The target is a probable deoxycytidylate deaminase from Diabrotica.

Target sequence: MAGRRDYLTTEAFFMEIAKLAAQRSKDPVTQVGACIVKDNKHVVGIGYNHMPNDSDEFSWENTEGNKHDNKHIYVIHAEKCAILNKTADINGCTIYVTLFPCNECAKDVIEAGIKEVVYLSDKYAKKQSTIQAKKMFDKVGVFYREYGLKQEPAVKEESGTKKRKLGRVTQVGTVFFYNKYLKIYRY

Starting minibinder: EPEKFDVKIQLRKDEDKPGEYILKIALRREGETKWLNEVVNVPISAKVARVKVGPYIVELPLQ

The two are predicted to dock like this:
Amino acid sequence: MAGRRDYLTTEAFFMEIAKLAAQRSKDPVTQVGACIVKDNKHVVGIGYNHMPNDSDEFSWENTEGNKHDNKHIYVIHAEKCAILNKTADINGCTIYVTLFPCNECAKDVIEAGIKEVVYLSDKYAKKQSTIQAKKMFDKVGVFYREYGLKQEPAVKEESGTKKRKLGRVTQVGTVFFYNKYLKIYRY
Amino acid sequence: EPEKFDVKIQLRKDEDKPGEYILKIALRREGETKWLNEVVNVPISAKVARVKVGPYIVELPLQ
């Protein structure tokens, strides 16, 4: 008997975990979830945006005019929550997020050693905090990509003309050239 | 002597530097858990990029 074919792929599974985590959020407007994955296999952190200790004592009011009592004062973001609740070393991990990180969370992602961000939505892509987050990732070399976009195939080795070992290649990116030879060598 | 790598490559336009791409490269030697990472800007006109990533050079055709 063959296995069924309508199962979740690995990447889909991790994004569904992040989406499920978002369902724990009490935020009445924007529920965000995050899932940190080691070696494309192990979930090592889960988070959602919440007030300290999930307390109901804090206001979810989103009016910046009330500088003394609004959600931005108190809220812990999903990314920071996932990092604080890590169950293993997260250096080199991938974080799946339902919303692209703000600039403050980008700092946390970088300092934690996370190397890749897979986001479901960057609906606030024009907001300065999102632009700043992308700039920080670009400056330090953290990868980020939208969930569900077709990934480019691995770079193929051209026969016979190159002098160094070529390993297995997985391309992640917006633009790539696949009819060319990739060389890796020591110096 | 034969080495195998997992490689990730991302190329994006640099919105702060027109005419340039931001090129991100990550390498992990087979059997290792840590990724070596590097980021450089390259001209859109470049035909090849040579990027130092840890003790390695990655040579990548761009056209």

Nothing here was measured; every structure and every effect on binding is a computed prediction.

Suppose someone swaps P61I into the binder. Would that be an upgrade for binding? No, it is a large predicted downgrade. The binder's Pro61, in strand 5, rests against the target's Lys180 and Tyr181. Isoleucine is also nonpolar, yet this mutant cannot be placed on the target with confidence. The starting design remains the running best.

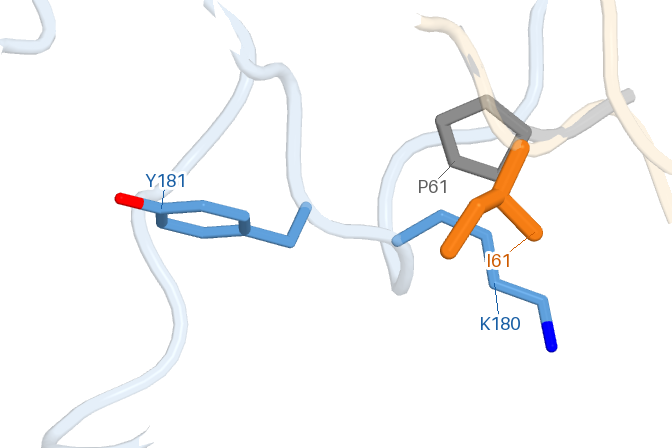
P61I laid onto the earlier pose near target Lys180 and Tyr181, with the old side chain gray, the new one orange and target residues blue. Only one of the repeated predictions is pictured each time, with dashes for its possible hydrogen bonds; the description keeps to bonds found in a majority of the models.

In which direction does P61V shift affinity? Downward; predicted affinity drops sharply. Valine is smaller than isoleucine, but again no reliable pose emerges, so size alone seems an unlikely explanation.

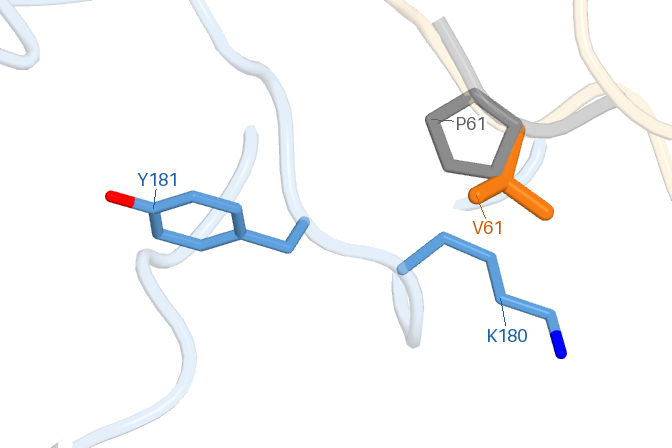
P61V laid onto the earlier pose, beside target Lys180 and Tyr181.

Is binding lower or higher after P61N? Much lower, by prediction. Polar asparagine also leaves the binder's placement uncertain. All three replacements remove the ring that restrains proline's backbone, which may be what suits it to this spot.

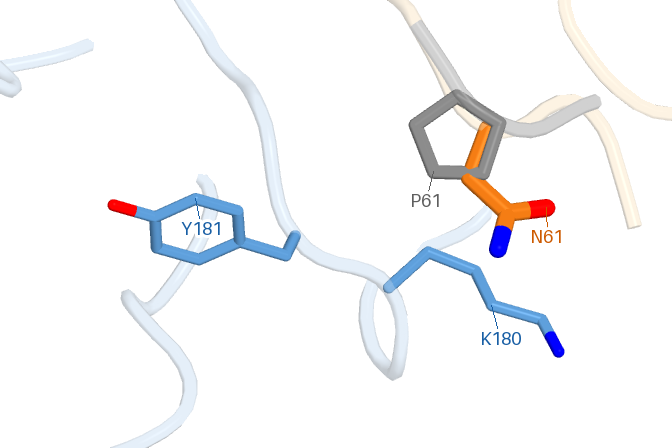
P61N overlaid on the earlier pose, with target Lys180 and Tyr181.

Would L60I count as an affinity-maturing mutation? Yes, it is predicted to mature affinity. The binder's Leu60, also in strand 5, touches target Leu182. Isoleucine keeps that contact and reaches target Phe177, while the binder's Glu59 gains contact with target Tyr185. Branching closer to the backbone may fit this hydrophobic patch better. This mutant becomes the running best.

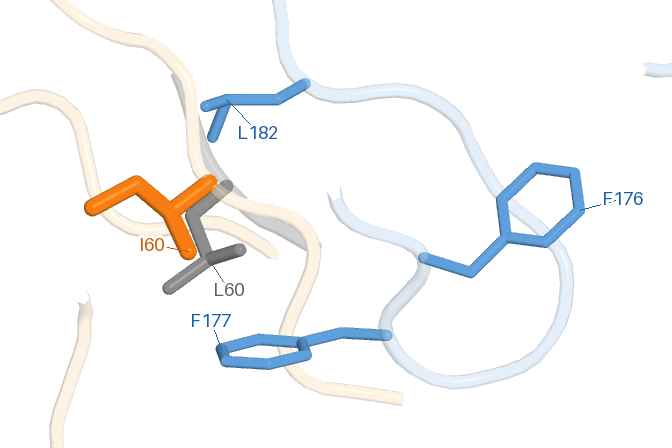
L60I with target Phe176, Phe177 and Leu182.

What does P61I do to affinity now that Ile60 is present? It greatly lowers computed affinity. In the running best, Pro61 lies against target Lys180, Tyr181 and Leu182. With isoleucine there is once more no dependable pose, so the new neighbour does not rescue this mutation.

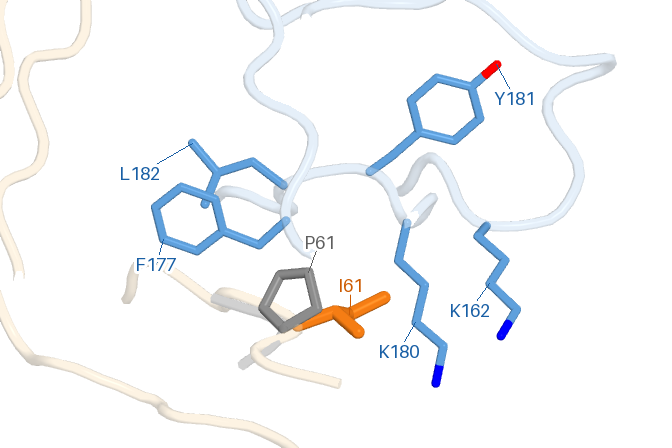
P61I laid onto the earlier pose, near target Phe177, Lys180, Tyr181 and Leu182.

Suppose N37R goes in instead. Is that an upgrade? No, the prediction is a steep downgrade. The binder's Asn37, in strand 3, sits against target Lys115, whereas the mutant has no trustworthy placement. A long, positive arginine beside that lysine could cause repulsion or crowding.

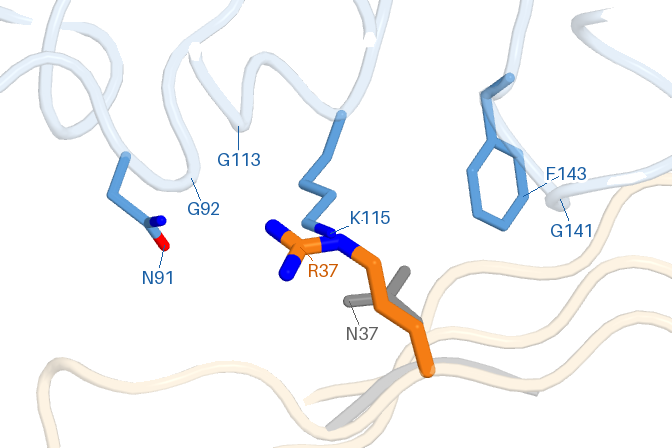
N37R overlaid on the earlier pose, near target Lys115, Gly141 and Phe143.

Which way does F5T move affinity? Downward; modelled affinity drops. The binder's Phe5, in strand 1, leans on target Ile184, and threonine still does. But the pose shifts: although binder Lys8 picks up target Thr174, binder Glu3 loses its salt bridge to target Arg186, and binder Ile60 and Pro61 leave target Phe177 and Lys180, respectively. A small polar side chain probably braces against isoleucine less well than an aromatic ring.

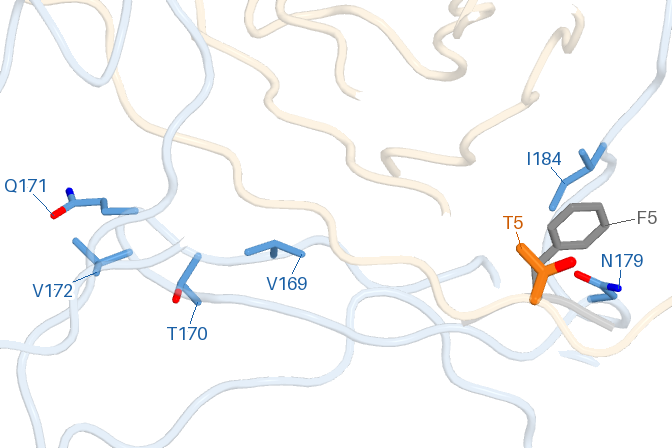
F5T with target residues including Val169, Val172 and Ile184.

Does binding end up lower or higher after K13I? Far lower, as computed. The binder's Lys13, in strand 1, has no lasting contact with the target, and isoleucine only grazes target Gly173. The binder moves, separating its Ile60 from target Phe177, but these small differences do not explain so large a loss.

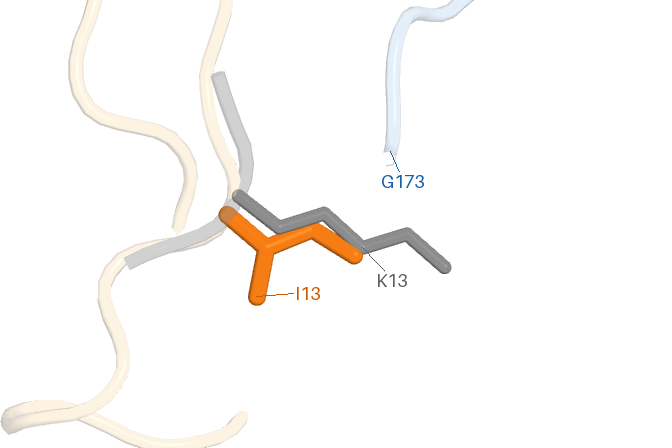
K13I beside target Gly173.

Would E30L mature affinity? No, predicted affinity stays about flat. Neither side chain at this loop position steadily touches the target. In a shifted pose, binder Gln10 gains a hydrogen bond to the backbone of target Gly173, and binder Leu11 meets target Val169. Meanwhile, binder Ile9 and Ile60 lose target Leu182, and Ile60 also loses target Phe177. The gains and losses may cancel, and the mutation is not kept.

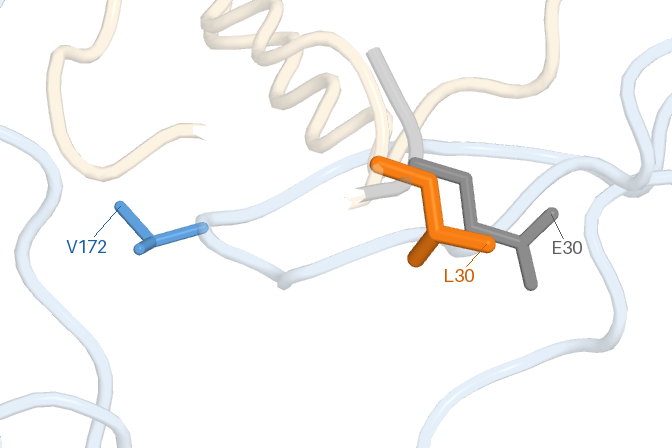
E30L with target Val172.

What does P61N do to affinity alongside Ile60? It lowers it, according to the prediction. Asparagine touches target Tyr181 and forms a backbone-to-backbone hydrogen bond with it, but gives up proline's contacts with target Lys180 and Leu182. As the pose shifts, binder Ile9 and Ile60 also lose Leu182. The hydrogen bond apparently cannot repay the lost nonpolar packing.

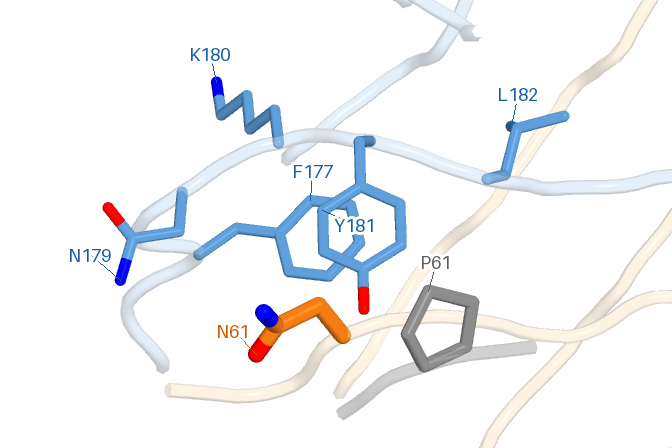
P61N with target residues including Lys180, Tyr181 and Leu182.

Suppose someone makes K8G. Would binding get an upgrade? No, it is predicted to be more of a wash. The binder's Lys8, in strand 1, forms a salt bridge with target Glu116 and lies on target Phe143. Glycine merely brushes target Phe143, Val175 and Phe176. The binder resettles, its Ile9 gaining a backbone hydrogen bond to target Val175 and its Trp35 meeting target Gly92 and Lys115, while its Ile9, Asn37 and Ile60 lose packing. The new contacts may offset the losses, but the running best keeps Lys8.

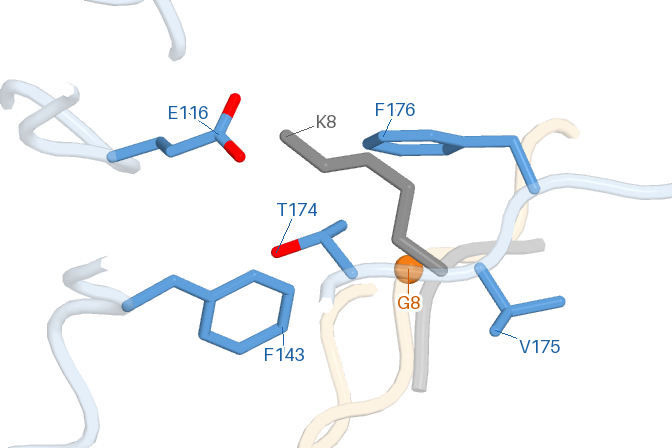
K8G with target Glu116, Phe143, Thr174, Val175 and Phe176.

In which direction does P61Q push affinity? Downward, with a large drop expected. Proline's fit against target Lys180, Tyr181 and Leu182 gives way to an uncertain pose. Flexible glutamine adds to the case that the ring matters.

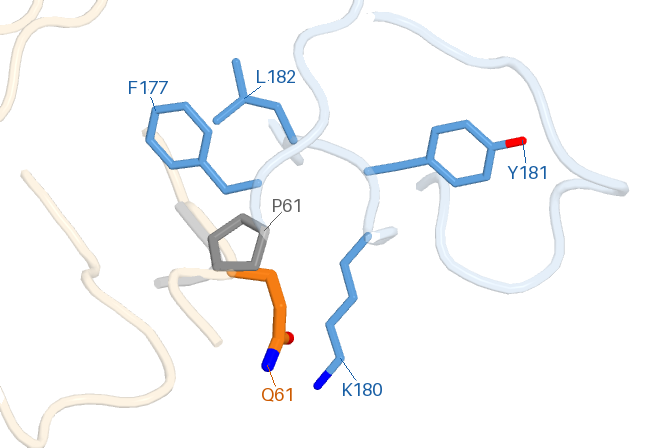
P61Q laid onto the earlier pose, near target Phe177, Lys180, Tyr181 and Leu182.

Is binding lower or higher with I57F? Lower, in the prediction. The binder's Ile57, in strand 5, pairs its backbone with target Tyr185 and rests on target Tyr187. Phenylalanine keeps both interactions and adds packing against Tyr185, so the contacts do not account for the decline. Isoleucine's strong preference for strands might contribute.

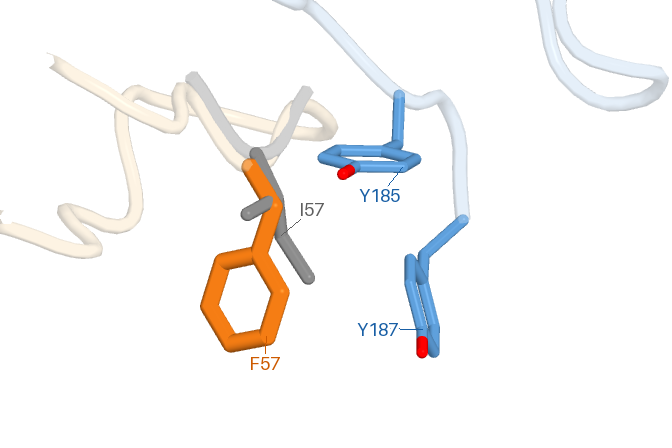
I57F with target Tyr185 and Tyr187.

Would R12V be considered affinity-maturing? Yes, predicted affinity improves greatly. The binder's Arg12, in strand 1, touches and hydrogen-bonds to target Tyr144; valine sits against target Asp138 instead. The pose shifts and binder Asp16 gains a salt bridge to target Lys139, although binder Arg28 loses its bridge to target Asp39 and binder Ile60 leaves target Phe177. A compact, uncharged, strand-friendly residue may let the binder settle against the lysine-bearing helix that holds Asp138. This mutant, carrying L60I and R12V, becomes the running best.

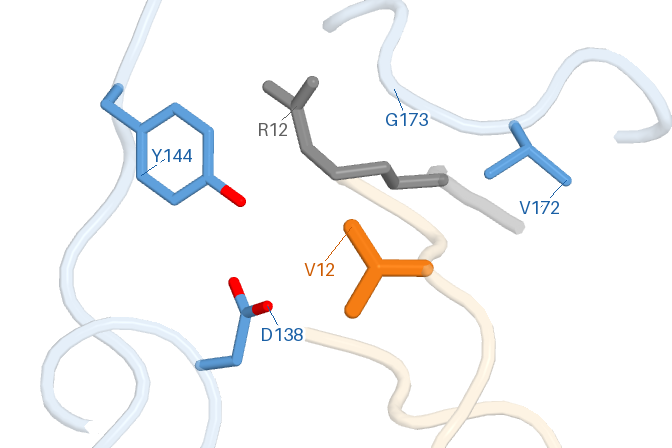
R12V with target Asp138, Tyr144, Val172 and Gly173.

What does Q10M do to affinity? It lowers modelled affinity severely. The binder's Gln10, in strand 1, lies against target Phe143 and Val175 and hydrogen-bonds to the backbones of target Tyr144 and Gly173. Methionine retains only the Phe143 contact. The binder shifts, its Ile9 gaining target Phe177 while its Lys24, Thr33 and Val39 lose packing. Glutamine's amide probably ties two stretches of the target to the binder in a way methionine cannot, and Gln10 stays.

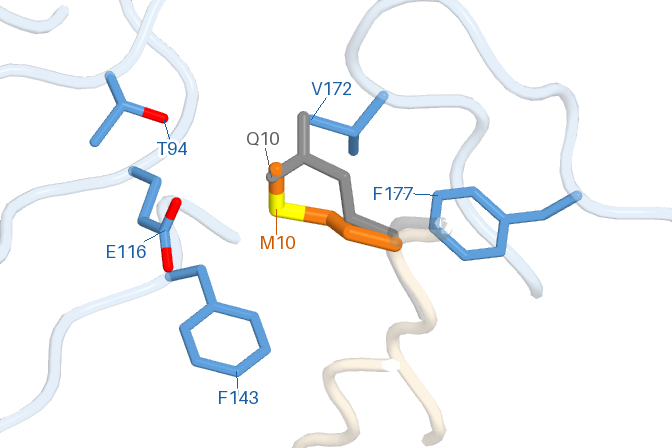
Q10M with the old binder laid onto the new pose, near target Glu116, Phe143, Val172 and Phe177.

The overall best design carries L60I and R12V. It has a confidently modelled interface and is predicted to bind far better than the start.

Its sequence: EPEKFDVKIQLVKDEDKPGEYILKIALRREGETKWLNEVVNVPISAKVARVKVGPYIVEIPLQ

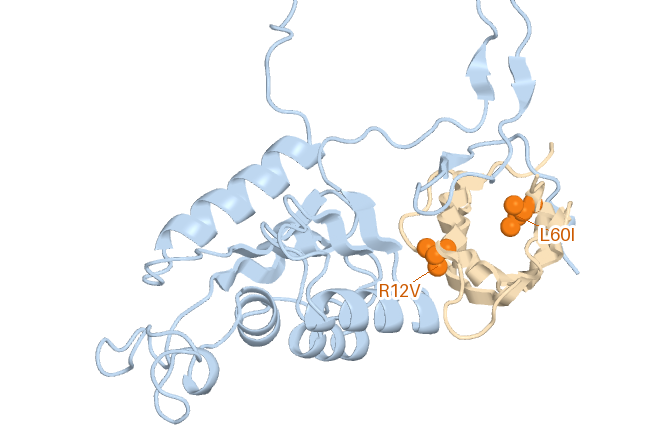
The whole final complex, with the target pale blue, the binder pale orange, and the L60I and R12V side chains as orange spheres.

For this target, the predictions favor a binder whose strands pair with the target's C-terminal stretch. Binder Val7, Ile9 and Leu11 make backbone hydrogen bonds to target Tyr178, Phe176 and Gly173, while binder Pro55, Ile57 and Glu59 do so with target Tyr187, Tyr185 and Lys183. Complementary charges accompany this pairing, though none of these is mutated here: binder Asp14 and Asp16 face target Lys139, binder Lys24 faces target Asp138, and binder Glu3 faces target Arg186.

Among the binder's side chains, the predictions favor a compact valine at 12, a hydrogen-bonding glutamine at 10, an aromatic ring at 5 and a rigid proline at 61. They also favor isoleucine at 57 and 60, although the contact Ile60 first gains does not persist. Positions 8 and 30 tolerate the mutations tried. The predictions argue against replacing Pro61, removing the amide at 10, or placing arginine at 37 or isoleucine at 13, and less strongly against threonine at 5 or phenylalanine at 57.